Client: The target is a YopX protein domain-containing protein from Bacillales. What is the site like?

Consultant: It spans several strands and neighbouring loops, mixing hydrophobic side chains with charged ones. None of these binders has been made or assayed, so all structures and binding effects are predictions.

Client: Here is the target: MIKNGNYCIFKGEEYEMTEDMDGNLLILTDNPLSIKEGFIDRFNSKVFSKIVTPHEITNCYSIRTKGKLDGKVVNISKETTDQYYIGTSDSIIAQELGLEQTDKYYYDKWIPKDQVEVFEEKIDIKF

And here is the starting nanobody: QVQLVESGGGLVQPGRSLRLSCAASGYDLSLHPMAWYRQAPGKQRELVASIFASGTTKYADSVKGRFTISRDNGKNTVYLQMNSLKPEDTAVYYCNVFLGSYWGQGTQVTVSS

Folding the sequences together gives this model.
């Protein structure tokens, strides 16, 4: 399973995290019981969100599922039964791995899973 | 500067399909919850579909079973596949980060016989 996103711990539970355009820190869940913790369903969409301060949260981190191929680290964005879709913004790595440019600043390709060592890169977010 | 550009709208007959695209630059969509919204003339903007960075999707009742939100993180793009279109789906469609306050021009979808 490929996991990507920003997360934090609020009252002992992990929540997906983002920022709005005003720079407010937001946590999100699809759990309707979150209303008792001050989450709001702002669009009547069953997506519940809460504005939080850095004081209210702990252990904030970013997770990216990554792969290693021929000694080089790449992103993994999707998969089939037997392949990963790998990519990078680094043009030197892309050239060395034979990736195709598919966006102005991005190179990617489907590759068999048995050629890729998969790991999660977890990066702490400090406030 | 974050830029999100919607495309793929048009005039279609009821029962047909359209696929909307939302391309981003200067922003990594894979780390953020994304959503499609729509606004019909004289109505408030409503959230149509959302996709968490974790992959969880949610849909408004009016489109559930007909619309599918998805993302391609390799192409930094979010999609809305709209099947079995009805006249009441007529609106300007916008993509955004969930709870984003910046709105582009959107893409017009018109469903009419």
């Amino acid at each position: 399973m490929i996991k990507n996103g920003n997360y934090c711990i609020f009252k002992g539970e992990e929540y997906e995290m983002t920022e709005d355009m005003d720079g407010n820190l937001l946590i999100l869940t699809d759990n309707p019981l979150s209303i008792k913790e001050g989450f709001i369903d702002r669009f009547n969409s069953k997506v519940f969100s809460k504005i939080v301060t850095p004081h209210e949260i702990t252990n904030c981190y970013s997770i990216r599922t990554k792969g290693k191929l021929d000694g080089k680290v790449v992103n993994i964005s999707k998969e089939t039964t037997d392949q990963y879709y790998i990519g990078t913004s680094d043009s030197i790595i892309a050239q060395e791995l034979g990736l195709e440019q598919t966006d102005k600043y991005y190179y990617d390709k489907w590759i068999p899973k048995d050629q890729v060592e998969v790991f999660e890169e977890k990066i702490d977010i400090k406030f | 500067q974050v830029q999100l550009v919607e495309s793929g709208g048009g005039l279609v007959q009821p029962g047909r399909s359209l696929r909307l695209s939302c391309a981003a630059s200067g922003y990594d969509l894979s780390l953020h919850p994304m959503a499609w919204y729509r606004q019909a003339p004289g109505k408030q903007r409503e959230l149509v579909a959302s996709i968490f960075a974790s992959g969880t999707t949610k849909y408004a009742d009016s489109v559930k079973g007909r619309f599918t939100i998805s993302r391609d993180n390799g192409k930094n793009t979010v999609y809305l596949q709209m099947n079995s279109l009805k006249p009441e789906d007529t609106a300007v469609y916008y993509c955004n980060v969930f709870l984003g306050s910046y709105w582009g021009q959107g893409t017009q979808v018109t469903v009419s016989s």

Numbering is sequential along each chain, with no antibody scheme. How do the two meet?

Consultant: The binder's CDR1 reaches target G5, T18 and R64, and CDR2 lies across target E16, L28, D30 and V47. CDR3 touches target M21 and joins the binder's framework around target F43. Each trial makes swaps in the best binder so far, the reference, and is compared with it.

Client: What happens in trial 1, with V97->H and L99->S?

Consultant: In CDR3, V97 grazes target T18 and E19, while L99 rests against target L26, R42 and F43. The variant comes out far behind in the prediction and has no reliable placement. Serine probably leaves that largely hydrophobic patch uncovered, though histidine may contribute.

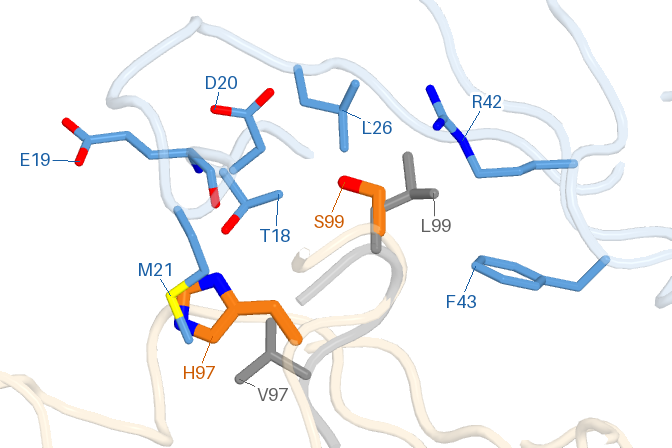
V97->H and L99->S near target T18, L26 and F43, with old side chains gray, new ones orange and target residues blue. Here and below, any dashes link polar atoms that lie close in one sampled model; the text goes by what most predictions agree on, which may be fewer bonds.

Client: Trial 2 makes L31->G and H32->S in CDR1.

Consultant: L31 contacts target G5 and R64, and H32 hydrogen-bonds to target T18. Predicted affinity is far lower, and the binder's position becomes uncertain. Shrinking both residues plausibly removes too much contact surface, and glycine may loosen the loop.

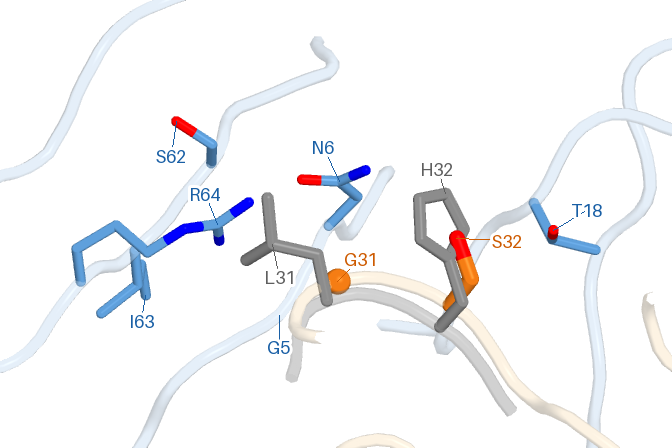
L31->G and H32->S beside target G5, T18 and R64.

Client: And trial 3, F52->H with S54->L?

Consultant: F52 in CDR2 spreads over target E16, L28, T29, D30 and V47, while the backbone of S54 hydrogen-bonds to that same E16. The pair is predicted to be strongly deleterious, leaving no trustworthy complex. Histidine, smaller and more polar, may be a poor substitute for the phenyl ring.

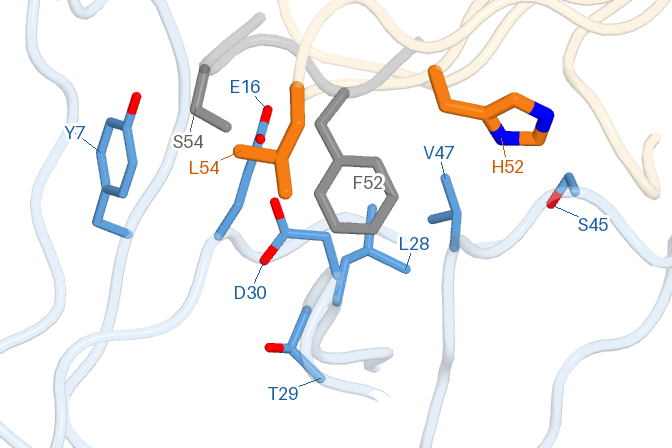
F52->H and S54->L with target E16, L28, D30 and V47.

Client: Trial 4 pairs A53->I with G100->D.

Consultant: A53 in CDR2 sits against target E16 and bonds to it through the backbone; G100 in CDR3 skims target M21. This design is far inferior by the score, with no settled arrangement. Isoleucine could crowd the backbone bond, or aspartate could be repelled by target E19 and D20.

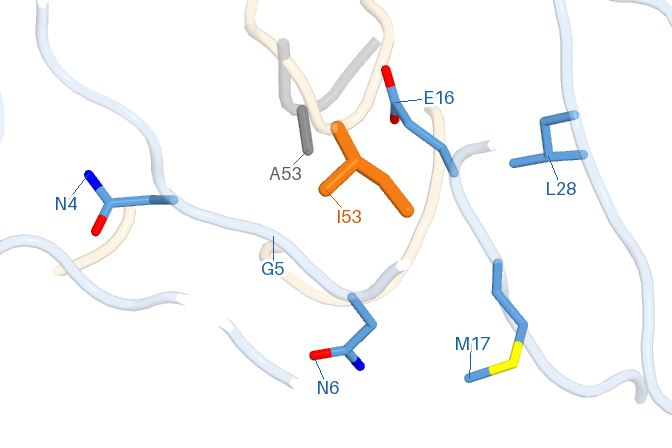
A53->I near target N6, E16 and M17.

Client: What about A53->T and L99->Y in trial 5?

Consultant: The alanine again starts against target E16, and the leucine against target L26, R42 and F43. Predicted affinity is much lower. No dependable contacts emerge, but both replacements are larger, so crowding at either spot is a reasonable guess.

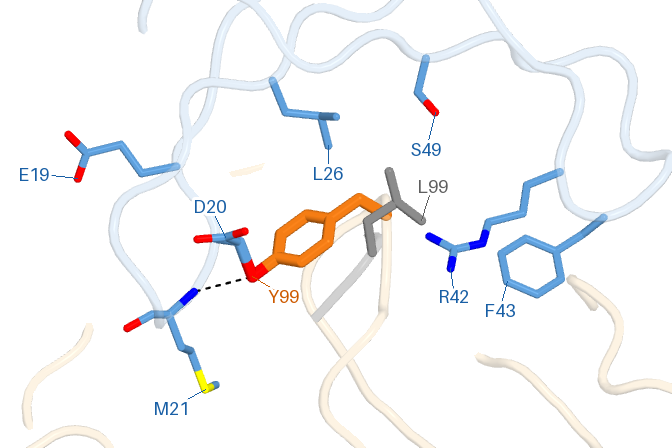
L99->Y among target L26, R42 and F43.

Client: Trial 6 brings S54->K and G100->S.

Consultant: S54 has its backbone bond to target E16, and G100 only brushes target M21. The variant comes out ahead in the prediction and becomes the reference, carrying both swaps forward. K54 keeps the backbone bond, and S100 lightly meets target E19, D20 and M21. Meanwhile binder H32, F98 and L99 lose their contacts with target T18, L28 and R42, respectively. Lysine may suit the acidic surroundings, but the contacts alone don't explain the gain.

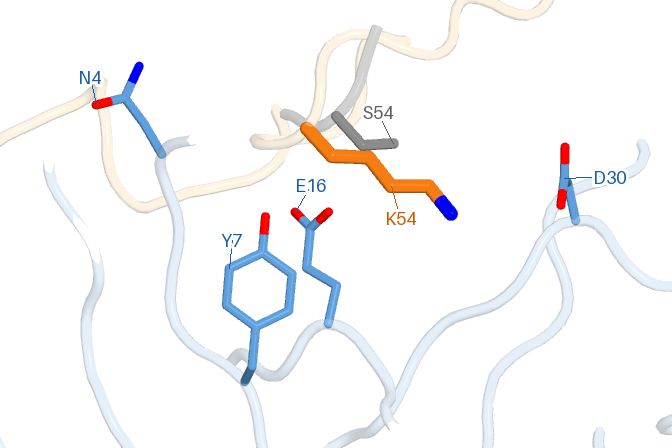
S54->K beside target E16 and D30.

Client: How do K58->R and S101->R fare in trial 7?

Consultant: K58 in CDR2 lies along target D30, K46 and V47, and S101 in CDR3 touches target M21. The pair is predicted to be about neutral, so the reference stays. R58 forms a salt bridge with target D30 and still touches V47, while R101 keeps the methionine contact. Binder L31 gains target S62, but binder K54 loses its bond to target E16, so gains and losses may cancel.

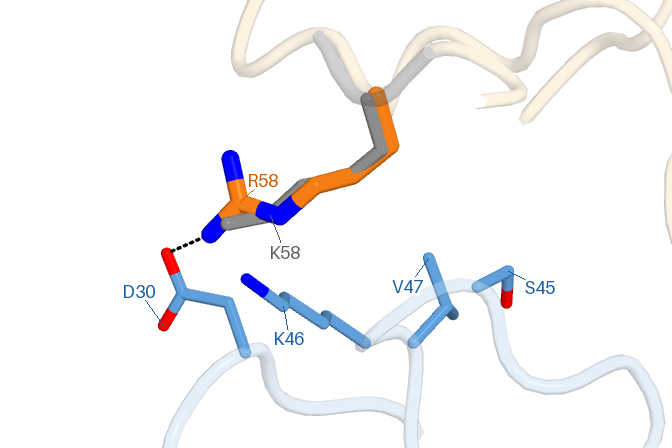
K58->R with target D30, K46 and V47.

Client: Trial 8 combines F52->E and S100->R.

Consultant: F52 covers target E16, T29, D30 and V47, whereas S100 sits at the edge of target E19, D20 and M21. The design falls far behind in the prediction and cannot be placed with confidence. Glutamate between two target acids would probably be repelled, although the bulky arginine may also interfere.

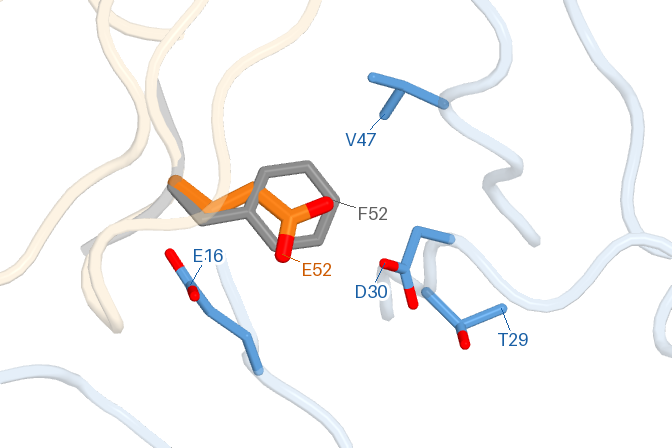
F52->E laid onto the earlier design's pose, with target E16, T29, D30 and V47.

Client: In trial 9 the swaps are P33->L and S101->R.

Consultant: P33 in CDR1 contacts target T18 and L28, and S101 contacts target M21. Predicted affinity is higher, and both swaps enter the reference. L33 rests on target L28, and R101 on target M21. Binder F98 also regains target L28, and binder K54 forms a salt bridge with target D30. Leucine may complete a hydrophobic cluster there. The neutral result with S101->R in trial 7 points toward L33, but neither swap is tested alone.

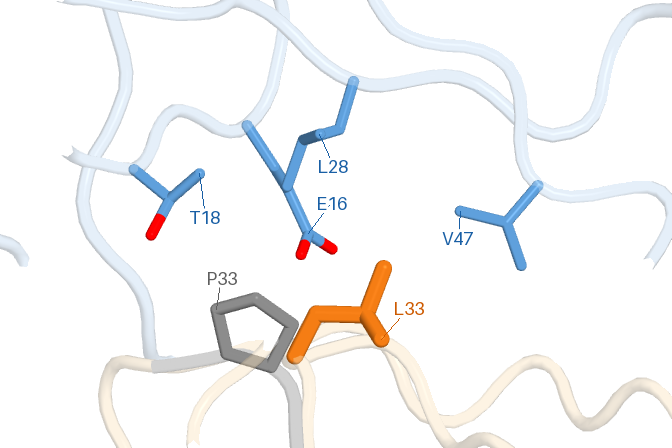
P33->L near target T18, L28 and V47.

Client: Trial 10 has S30->H and L33->N, both in CDR1.

Consultant: S30 only just reaches target N4 and G5, and L33 leans on target L28. By the score this variant is far inferior, and its binding geometry is unresolved. Asparagine is near leucine's size but polar, so it may disrupt the hydrophobic cluster; histidine's share is unknown.

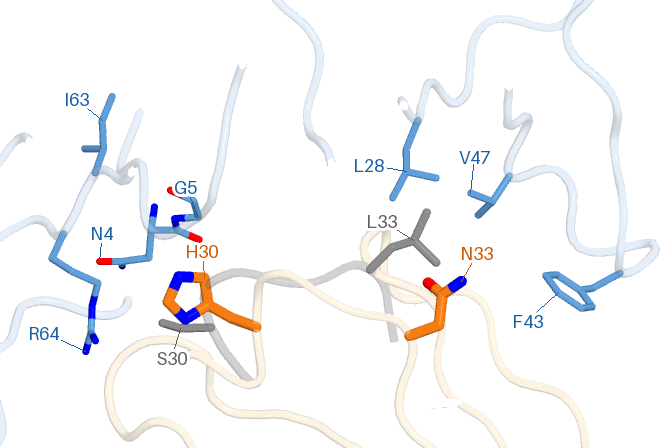
S30->H and L33->N with target N4, G5 and L28.

Client: What do L31->E and A53->Y do in trial 11?

Consultant: L31 now nestles against target G5, N6 and R64, with a backbone-to-backbone hydrogen bond to that asparagine. A53 bonds through its backbone to target E16. The combination is predicted to be highly deleterious, and no credible complex results. Partly burying a charge at 31 could be costly, as could fitting a ring where a methyl group sits.

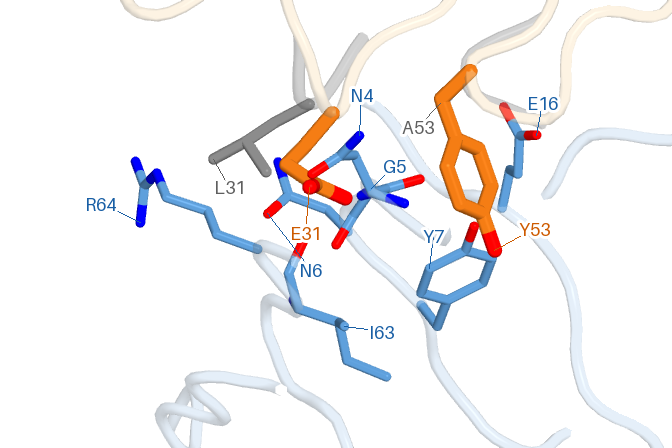
L31->E and A53->Y laid onto the earlier design's pose, near target N6, E16 and R64.

Client: Trial 12 is Y59->H with S100->Y.

Consultant: Y59 in CDR2 has no lasting target contact, and S100 grazes target E19 and M21. Predicted affinity is far lower. H59 likewise stays off the target, Y100 lies against target M21, and binder R101 gains a salt bridge with target D22. However, the binder's framework K75 loses target Y106. These contacts don't explain so large a drop; perhaps Y59 supports the nanobody's own structure, or the new ring shifts the binder.

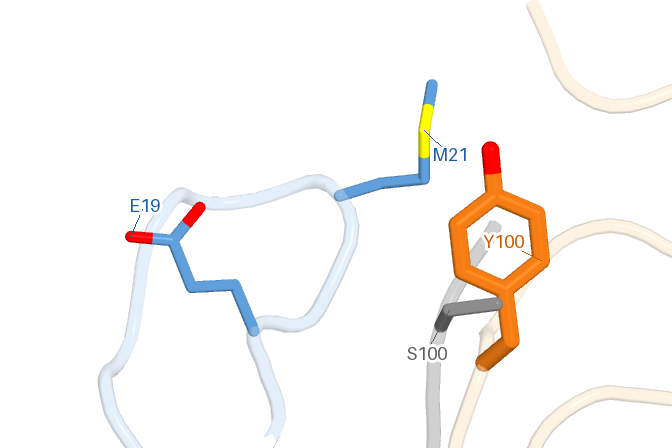
S100->Y beside target E19 and M21.

Client: And D28->E with S100->G, in trial 13?

Consultant: D28 in CDR1 forms a salt bridge with target R64, while S100 has only its faint contacts with target E19 and M21. The variant lands far behind in the prediction, without a convincing placement. Glutamate keeps the charge but lengthens the reach, and restoring glycine may make CDR3 too flexible.

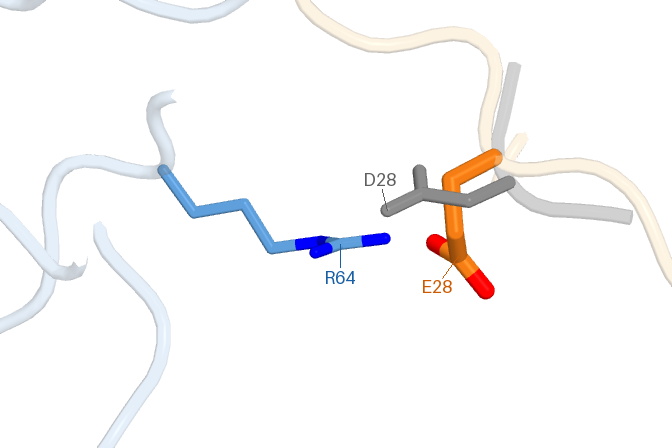
D28->E laid onto the earlier design's pose, with target R64.

Client: Trial 14 takes D28->E together with K58->N.

Consultant: D28 pairs with target R64, and K58 runs along target D30, K46 and V47. Predicted affinity is about unchanged, and neither swap is kept. E28 preserves the salt bridge and lies against the arginine, while N58 touches only target K46. Either acid seems acceptable at 28, which makes S100->G the likelier cause in trial 13.

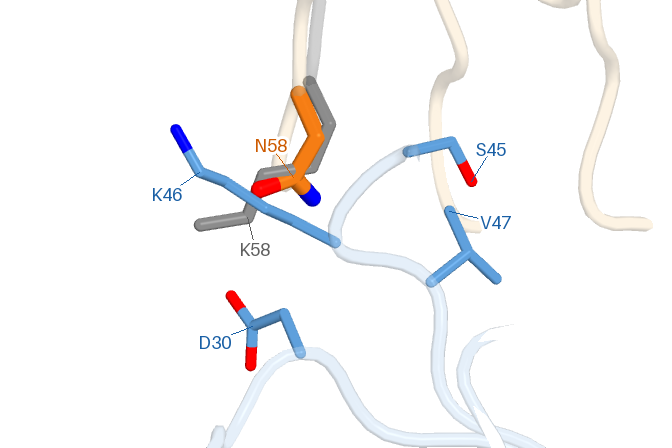
K58->N near target D30, K46 and V47.

Client: What comes of M34->L and R101->S in trial 15?

Consultant: M34 in CDR1 makes no persistent contact with the target, and R101 rests on target M21. The design is much inferior by the score, and its position is undetermined. Residue 34 usually points into a nanobody's core, so leucine may displace CDR1. Alternatively, the arginine matters more than trial 7 suggests.

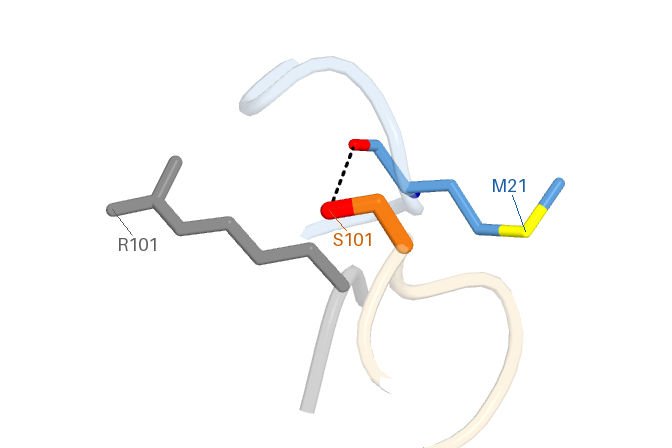
R101->S beside target M21.

Client: Trial 16 makes D28->G and T56->D.

Consultant: D28 supplies the bridge to target R64, and T56 in CDR2 touches target D30. Together the swaps are predicted to be severely deleterious, with no reliable interface. Electrostatics is a likely reason, since one removes a charge pair and the other sets an acid beside an acid.

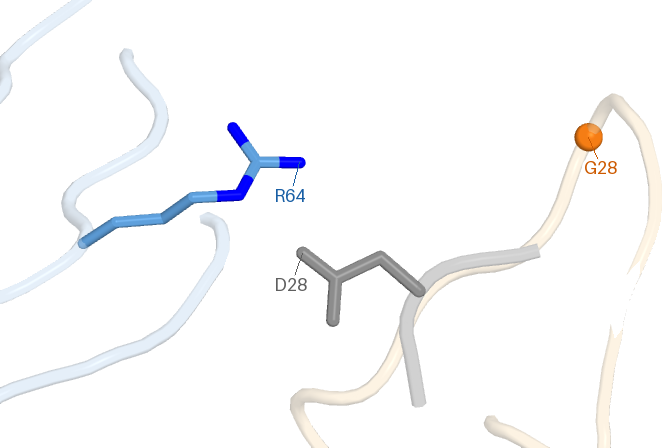
D28->G laid onto the earlier design's pose, with target R64.

Client: How about trial 17, L31->Y and S100->V?

Consultant: L31 fits against target G5, N6 and R64, and S100 skims target E19 and M21. Predicted affinity is much lower, and the modelled complex is too uncertain to read. Tyrosine may be too large to preserve the backbone bond to target N6, or branched valine may distort CDR3.

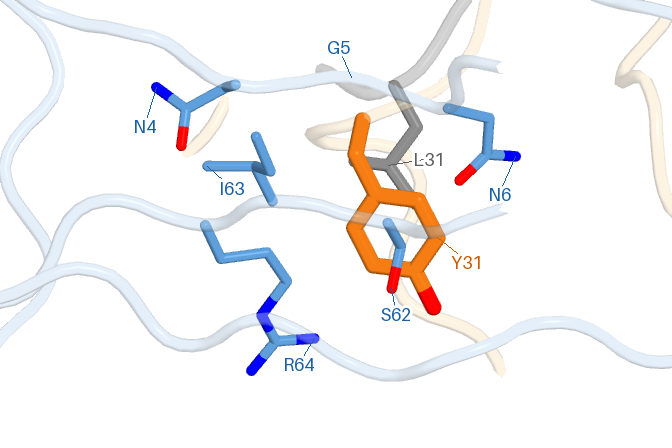
L31->Y among target G5, N6 and R64.

Client: Trial 18 changes CDR2 with T56->G and K58->Y.

Consultant: Both old residues contact target D30, and K58 also meets target K46 and V47. This variant comes out far behind in the prediction. G56 loses touch with the target, while Y58 hydrogen-bonds to the backbone of target N44 and lies on S45 and K46. Binder L33 gains target V47, but binder L31, L47 and K54 lose target R64, F43 and the D30 salt bridge, respectively. The binder may be shifting, at the expense of contacts across the site.

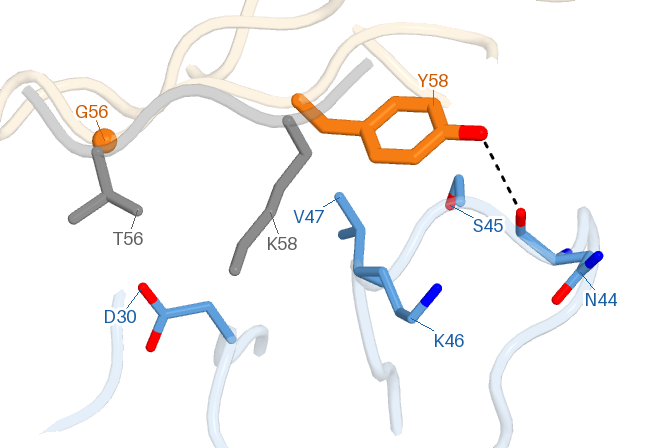
T56->G and K58->Y with target D30, N44, S45 and K46.

Client: Which design is best overall?

Consultant: The one from trial 9, carrying P33->L, S54->K, G100->S and S101->R. Its predicted affinity is far higher than the starting design's, and its interface is modelled with confidence.

Its sequence is: QVQLVESGGGLVQPGRSLRLSCAASGYDLSLHLMAWYRQAPGKQRELVASIFAKGTTKYADSVKGRFTISRDNGKNTVYLQMNSLKPEDTAVYYCNVFLSRYWGQGTQVTVSS

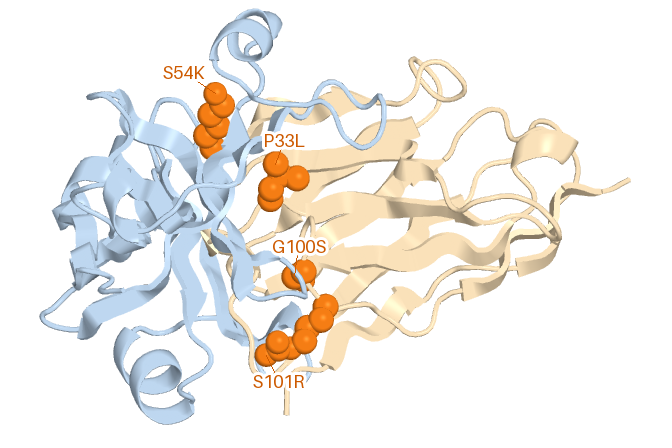
The whole final complex, with the target pale blue, the binder pale orange and side chains that differ from the start as orange spheres.

Client: So what does this target want from a binder?

Consultant: The predictions favor a hydrophobic centre, with binder L33, F52 and F98 on target L28, and binder Y37, L47, F98 and L99 around target F43. Around it they favor complementary charges: an acid at binder 28 for target R64, and lysine at 54 for target D30. Binder R101 lies on target M21. Backbone hydrogen bonds join binder L31 to target N6, binder A53 and K54 to target E16, and binder G74 to target Y106.

Because the swaps come in pairs, single-position preferences remain inferences. On the binder, the predictions favor keeping leucine at 31 and 99, alanine at 53, threonine at 56 and serine at 100, while 58 appears to accept arginine or asparagine. They argue against polar replacements in the hydrophobic centre, extra bulk at 53 or 100, and new acids facing the target's acidic patches.